The target is an N6 adenine-specific DNA methyltransferase N-terminal domain-containing protein from Pseudomonadota, possibly just one domain of it.

Target sequence: MNQQSLSAFIWSVADLLRGDYKQSDYGKVILPFTVLRRLDCVLEPTKAAVLSELAEKETQGLNPEPFLLRKSKQSFYNQSPLDLPKLLGDPDNISHNLFTYVQGFSPAVRDVFERFEFQAQVERLAKAVLISTQK

Starting minibinder: MSKLAKILKDASEKLSPDALSGKNYYDEAMEEWRKAFKKQLEEAIELVDEKLGSKEIVDFLKDMKKNLGL

Predicted structure:
Amino acid sequence: MNQQSLSAFIWSVADLLRGDYKQSDYGKVILPFTVLRRLDCVLEPTKAAVLSELAEKETQGLNPEPFLLRKSKQSFYNQSPLDLPKLLGDPDNISHNLFTYVQGFSPAVRDVFERFEFQAQVERLAKAVLISTQK
Amino acid sequence: MSKLAKILKDASEKLSPDALSGKNYYDEAMEEWRKAFKKQLEEAIELVDEKLGSKEIVDFLKDMKKNLGL
């Protein structure tokens, strides 16, 4: 919305990444997390219904995927009970929990994060200790 | 959120007029950053559109591109 506000945010992210990342690499960190945040937001209104449907279909021994897609009302879903607020609330396990959360996505979304090399980016951020302070 | 807000405030204070004696240096670094980020953002838009087909996420990224002047 506000160009000055957005610029200031990106500039402060650049300052946080200074010393550990080249400026040409900032998008390799910012964009996967932006997409992740948008995915969490888009899926939130239907997440509880998706998790309930997963539990029901597994009890019935059915393949849950077509039912989860209908419940999410998207071409994707996430079956992990985690979400971004829970991830940020458990900073000591954030690398592991981020991986688990990403693995809860439907296959096409997981492919997107593989193309982003997301696991490597999270490990690099964990070394820089920036994840624990990004909250 | 509170940590992010504090970081934004601290960064704003560091970029005060008195602290920006190297303003031309920041402008050059920002331009190099913008070129790389634009390319990476365009690639992210194509990837999300191709793999997910999510109009909502694609539109968000396109709006982000527009709001940054890219």

All structures and outcomes here are computed predictions, untested by experiment.

Problem. Binder helix 2 residue A44 touches target F116, while L52 lies against target F76, A108, V109 and V112. Could A44→M/L52→R cost the binder some of its grip?

Solution. Yes, the predicted grip loosens, and the mutant cannot be placed reliably. A charge among those nonpolar residues is a plausible cause, though the bulkier methionine may contribute.

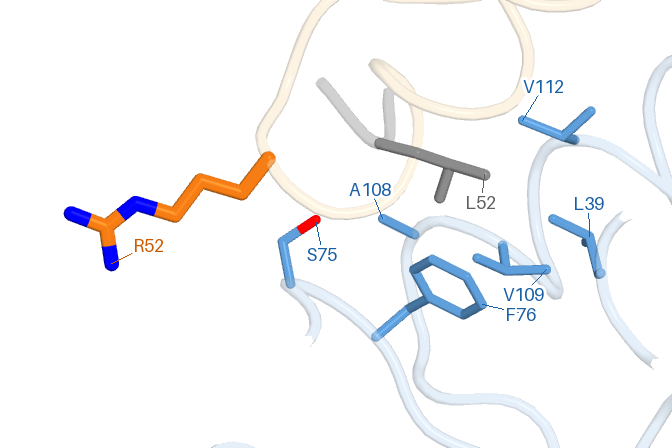
L52→R near target F76, A108, V109 and V112, with the old side chain gray, the new one orange and target residues blue. The close-ups each come from a single predicted structure, whose polar contacts are dashed; only those that persist from model to model count as bonds in the text.

Problem. In binder helix 1, I7 grazes target S12 and L8 contacts target F9. How would I7→L/L8→I change engagement?

Solution. Predicted engagement is about unchanged, so the parent sequence stays. In a shifted pose, L7 meets target S12 while I8 has no lasting contact, perhaps an even trade.

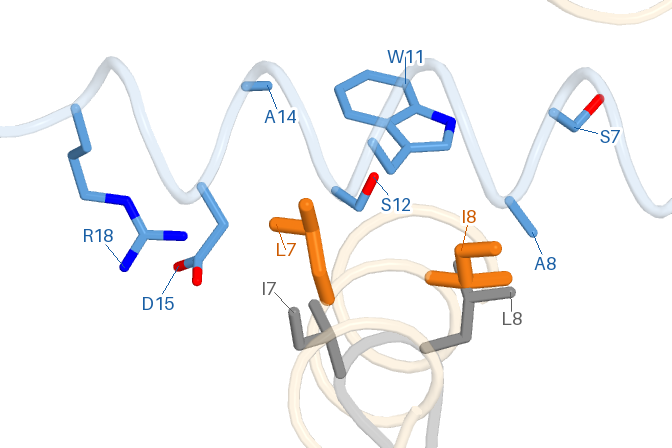
I7→L/L8→I near target W11, S12 and D15, with the old binder overlaid on the new pose.

Problem. Binder I7 only brushes target S12, as helix 3 residue N67 does target Q3 and L6. Does I7→V/N67→D hurt binding?

Solution. No, predicted binding is essentially unchanged. V7 reaches target L16 and D67 remains peripheral, suggesting little depends on either position here.

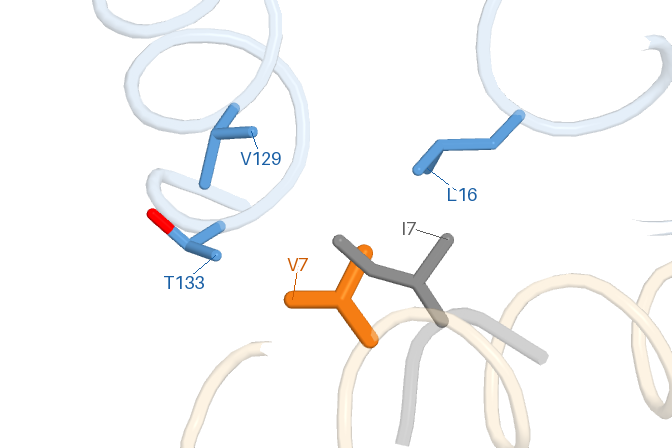
I7→V near target L16, V129 and T133, with the old binder overlaid on the new pose.

Problem. Binder K14, in helix 1, skims target D15, and W33, in helix 2, rests against target I10, Q23 and Y26. Could K14→N/W33→F loosen the grip?

Solution. No, the modelled grip tightens greatly, and this becomes the parent sequence. The pose shifts: N14 meets target S5, F33 adds target I30, and the binder's N-terminus reaches target A126 and L130. The smaller ring may seat better, but neither substitution is isolated.

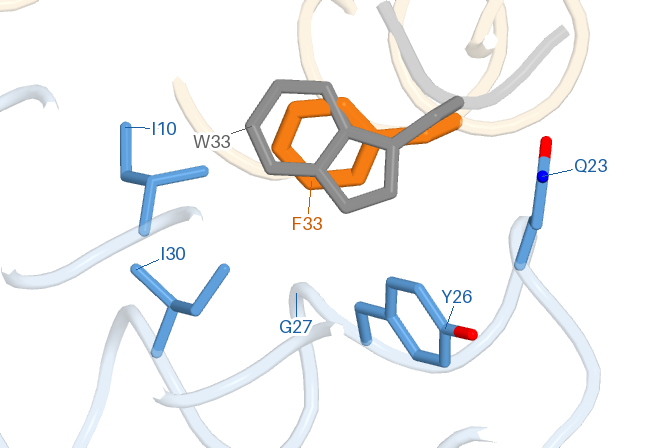
W33→F among target I10, Q23, Y26 and I30.

Problem. Binder S12 has a backbone hydrogen bond to target R37, E13 has no stable partner, and helix 2 residue Q40 bonds to target S24's backbone. How would S12→V/E13→N/Q40→H change engagement?

Solution. Predicted engagement weakens sharply. H40 lies against target G27 and K28, but both hydrogen bonds disappear. The binder's N-terminal contacts go too, which may explain the size of the drop.

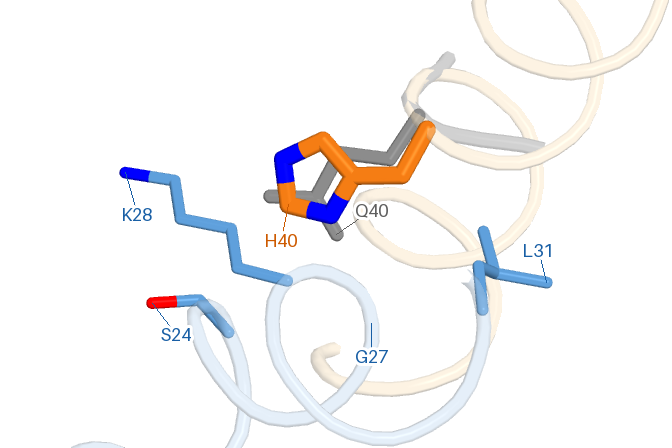
Q40→H near target S24, G27 and K28.

Problem. Binder loop residue L15 contacts target F9, T34 and R37, and helix 2 residue F37 covers target G27, I30 and L31. Does L15→N/F37→A hurt binding?

Solution. Yes, predicted binding suffers badly. Neither replacement holds a contact, and the binder loop loses others nearby. Removing two large hydrophobic side chains probably leaves these surfaces uncovered.

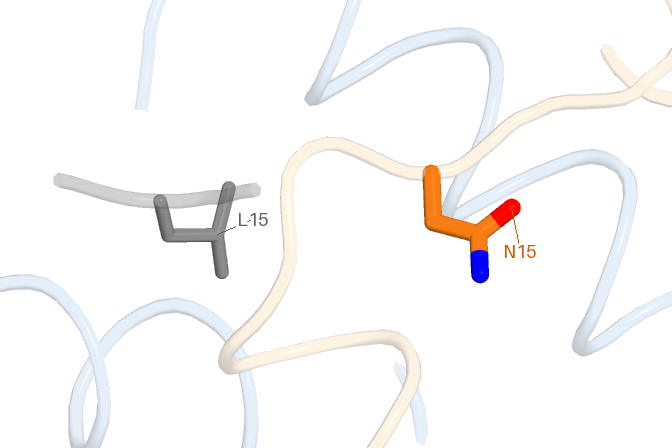
L15→N, with the old binder overlaid on the new pose and no target residue close enough to draw.

Problem. Binder A44 touches target L31 and F116, while helix 3 residue E56 contacts target V42 and forms a salt bridge with target R38. Could A44→V/E56→V cost some grip?

Solution. No, the computed grip stays about as before, and the parent sequence is retained. V44 keeps both partners, while V56 merely grazes target V42. The salt bridge appears dispensable, unless V44 compensates.

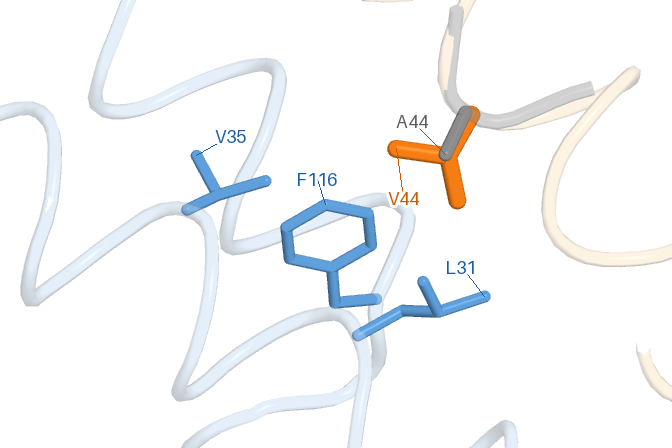
A44→V beside target L31, V35 and F116.

Problem. Binder S12 bonds through its backbone to target R37, loop residue M30 contacts target W11, A14 and Y26, and helix 3 residue F60 meets target T34 and R38. How would S12→V/M30→P/F60→W change engagement?

Solution. Predicted engagement strengthens, giving a new parent sequence. V12 keeps the bond and adds target L84 and L88, P30 touches target Q23, and W60 retains its partners. Added hydrophobic burial may help, although V12 found no partner in its earlier mutant, so context seems to matter.

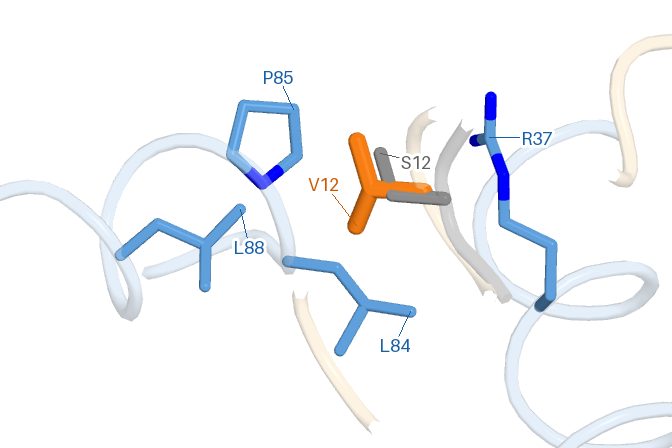
S12→V near target R37, L84 and L88.

Problem. Binder N14 touches target F9, loop residue S54 touches target F76, and helix 3 residue L68 contacts target L6 and I10. Does N14→S/S54→R/L68→V hurt binding?

Solution. Yes, predicted binding falls steeply. S14 and R54 gain hydrogen bonds to target S5 and Q74, respectively, but R54 leaves target F76 and the shorter V68 scarcely reaches target I10. The bonds apparently cannot replace the lost packing.

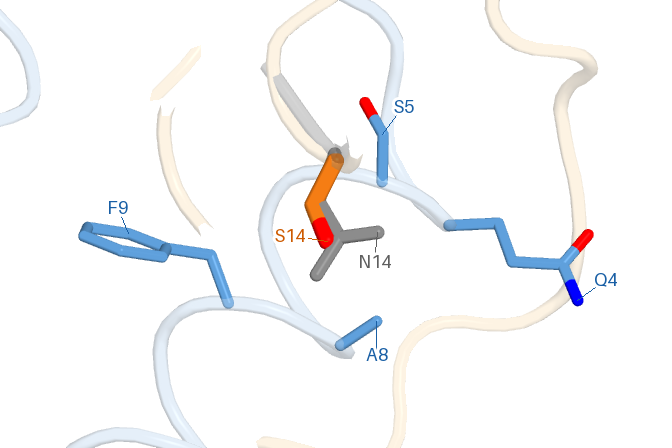
N14→S near target S5 and F9.

Problem. Binder loop residue S21 has no regular partner, Q40 bonds to target S24 and touches target G27, and W60 meets target T34 and R38. Could S21→K/Q40→H/W60→F loosen the grip?

Solution. Yes, the modelled grip loosens. K21 brushes target Q3, H40 exchanges the bond for contact with target K28, and F60 keeps the same partners. Its smaller ring may cover them less fully.

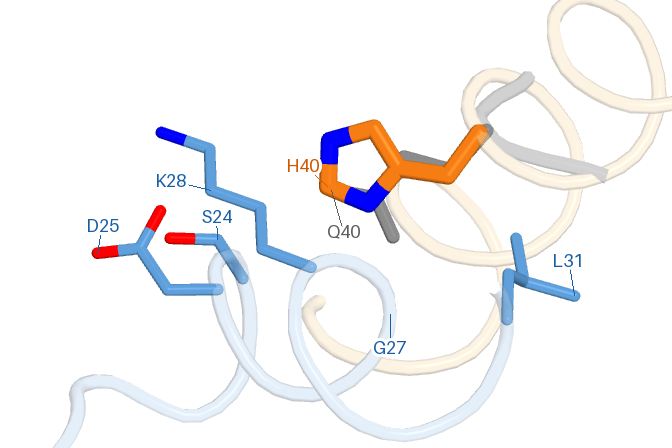
Q40→H beside target S24, G27 and K28.

Problem. Binder E13, in helix 1, makes no lasting contact, and Q40 engages target S24 and G27. How would E13→N/Q40→H change engagement?

Solution. Predicted engagement stays about level, and the parent sequence stands. N13 remains free, while H40 meets target G27 and K28. Both are tolerated alongside V12 here, so the earlier drop with all three probably depended on the surrounding sequence.

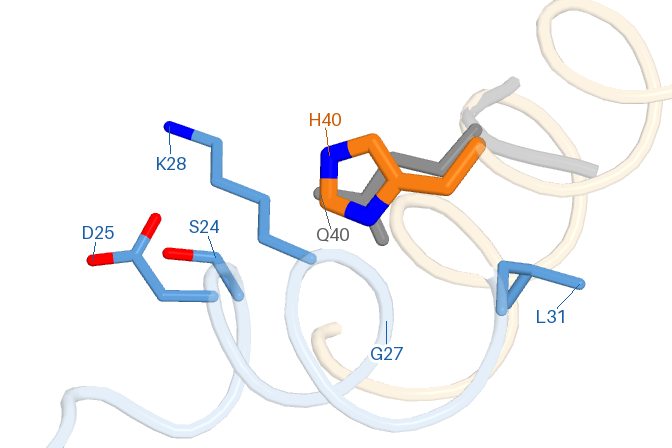
Q40→H against target G27 and K28.

Problem. Binder D10, in helix 1, bonds to target S12, F33 contacts target I10, Y26 and I30, and W60 meets target T34 and R38. Does D10→N/F33→W/W60→F hurt binding?

Solution. Yes, predicted binding declines. N10 and F60 preserve their contacts, while W33 trades target I30 for W11 and A14. Either ring swap could be responsible, as each undoes part of an earlier improvement.

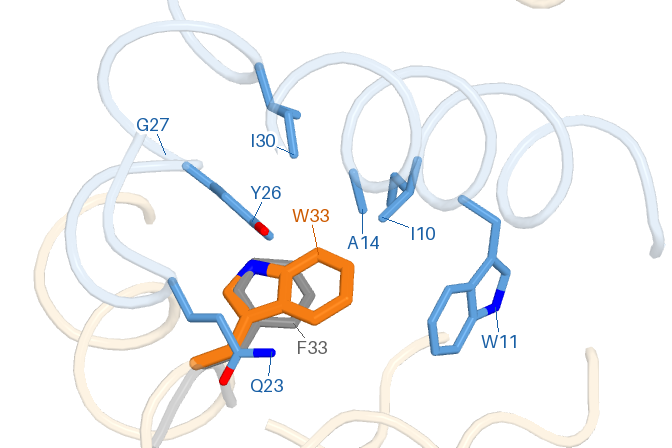
F33→W among target I10, W11, A14, Y26 and I30.

Problem. Binder A36, in helix 2, touches target S24, and W60 lies over target T34 and R38. Could A36→G/W60→F cost some grip?

Solution. Yes, the computed grip slackens. G36 nearly loses its partner, and glycine may destabilize the helix. F60 keeps its partners but again accompanies a decline, hinting that tryptophan fits better.

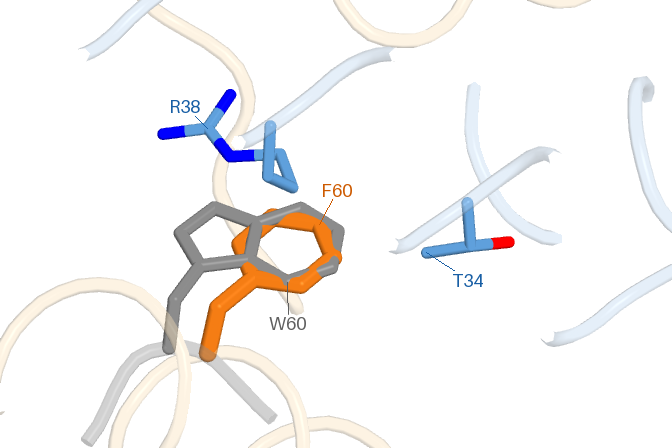
W60→F beside target T34 and R38.

Problem. Binder N14 contacts target F9, and helix 2 residue E32 grazes target Q23 and S24. How would N14→E/E32→T change engagement?

Solution. Predicted engagement weakens. E14 adds a backbone bond to target S5, and T32 stays marginal. These local changes do not explain the decline, though binder L8, L20 and S54 lose contacts elsewhere.

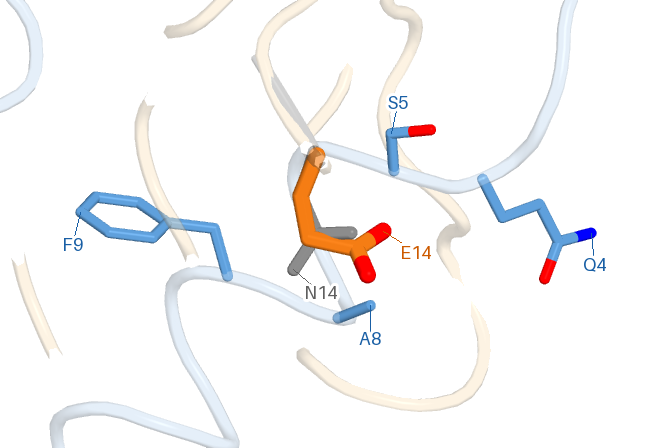
N14→E near target S5 and F9.

Problem. Binder loop residue Y26 touches target I10, and Q40 engages target S24 and G27. Does Y26→F/Q40→H hurt binding?

Solution. No, it helps predicted binding, and this becomes the parent sequence. F26 keeps target I10, H40 meets target G27 and K28, and binder K3 gains a backbone bond with target L125. Earlier H40 mutants brought no gain, so dropping a hydroxyl beside nonpolar I10 may be what helps, though it is never tried alone.

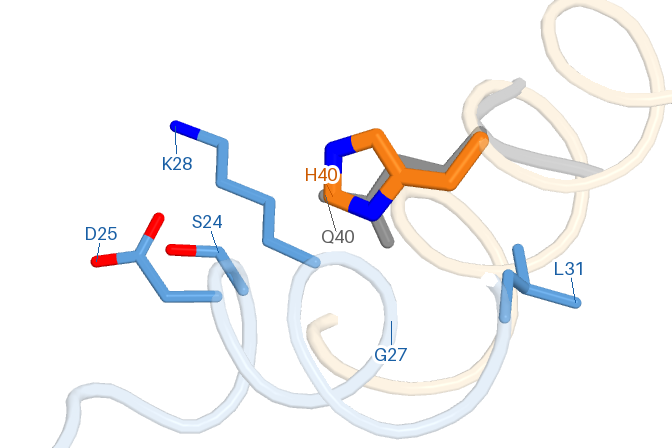
Q40→H alongside target G27 and K28.

Problem. Binder D10 bonds to target S12, helix 3 residue I57 contacts target R38, L39, V42 and F76, and L68 meets target L6 and I10. Could D10→H/I57→Q/L68→Y loosen the grip?

Solution. Yes, the modelled grip loosens greatly. H10 loses the bond. Q57 bonds to target R38 but leaves V42, and Y68 bonds to target S7 but leaves I10. Polar groups probably suit these largely hydrophobic patches poorly.

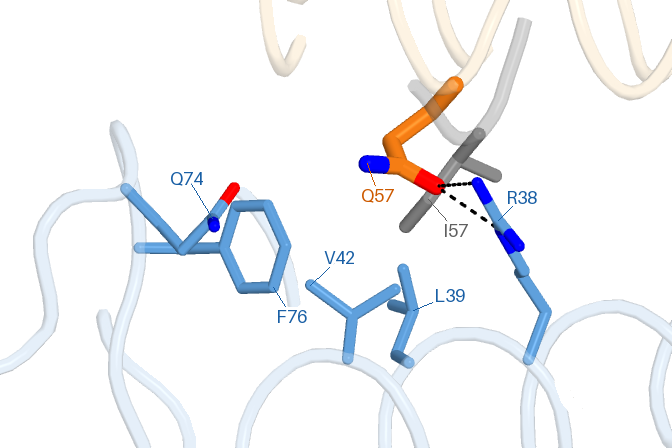
I57→Q among target R38, L39, V42 and F76.

Problem. Binder S21 skims target Q4 and S5, while F37 covers target G27, I30 and L31. How would S21→A/F37→N change engagement?

Solution. Predicted engagement weakens sharply. A21 stays marginal, and N37 bonds to the target backbone at Q23 and G27 but abandons I30 and L31. As with alanine at 37, lost hydrophobic cover is the likely cause.

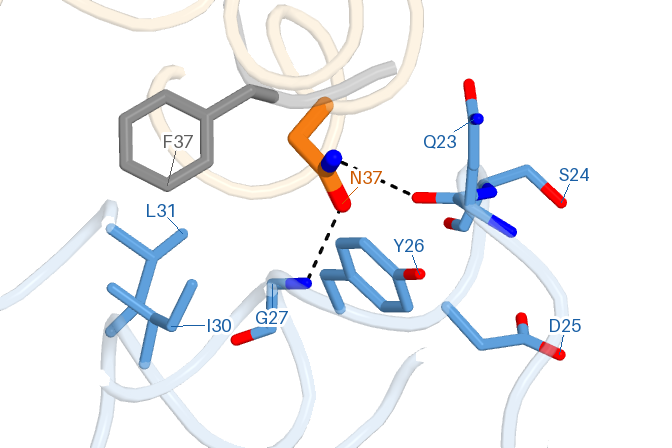
F37→N near target Q23, G27, I30 and L31.

Problem. Binder L15 contacts target L6, F9, T34 and R37, and loop residue K23 forms a backbone bond with target Q4. Does L15→Q/K23→N hurt binding?

Solution. Yes, predicted binding drops. Q15 gains a backbone bond to target R37 but loses F9, and N23 bonds to target S7 instead of Q4. Binder A19 and L20 also lose bonds, suggesting a less settled loop.

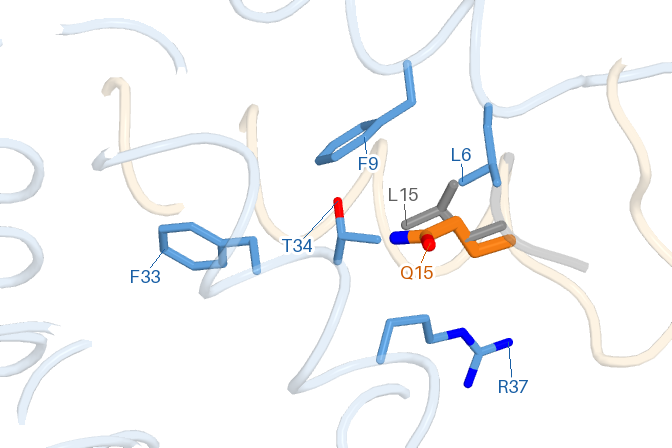
L15→Q near target L6, F9, T34 and R37.

The best design, predicted to bind far better than the start, carries S12→V/K14→N/Y26→F/M30→P/W33→F/Q40→H/F60→W: MSKLAKILKDAVENLSPDALSGKNYFDEAPEEFRKAFKKHLEEAIELVDEKLGSKEIVDWLKDMKKNLGL

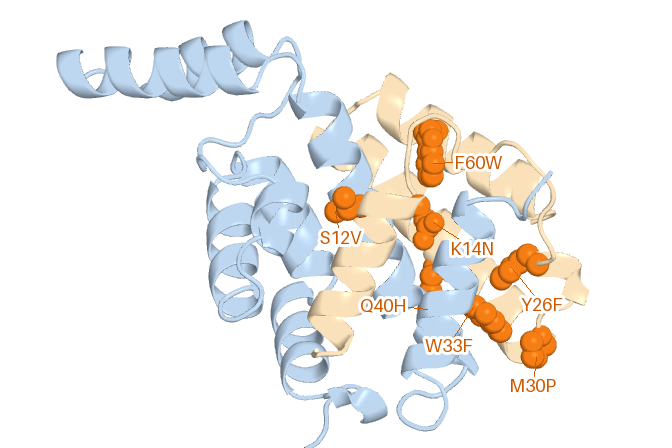
The final complex, with the target pale blue, the binder pale orange and side chains differing from the start as orange spheres.

The predictions favor broad hydrophobic coverage of this target, although every substitution was judged in combination. The clearest preferences are binder F37 over target I30 and L31, and L15 against target L6 and F9. Aliphatic binder side chains also suit positions 52 and 57 around target F76, and 68 beside target L6 and I10. In the final model, binder L4, I7, L8 and V12 cover a further nonpolar surface including target F33, L84, L88 and L125.

Among the binder's rings, the predictions lean toward phenylalanine at 26 and 33, near target I10, and tryptophan at 60, over target T34 and R38. Asparagine is favored at binder 14, while 13, 40, 56 and 67 appear more flexible. They disfavor shrinking the hydrophobic anchors or making them polar or charged, even when a new hydrogen bond is gained.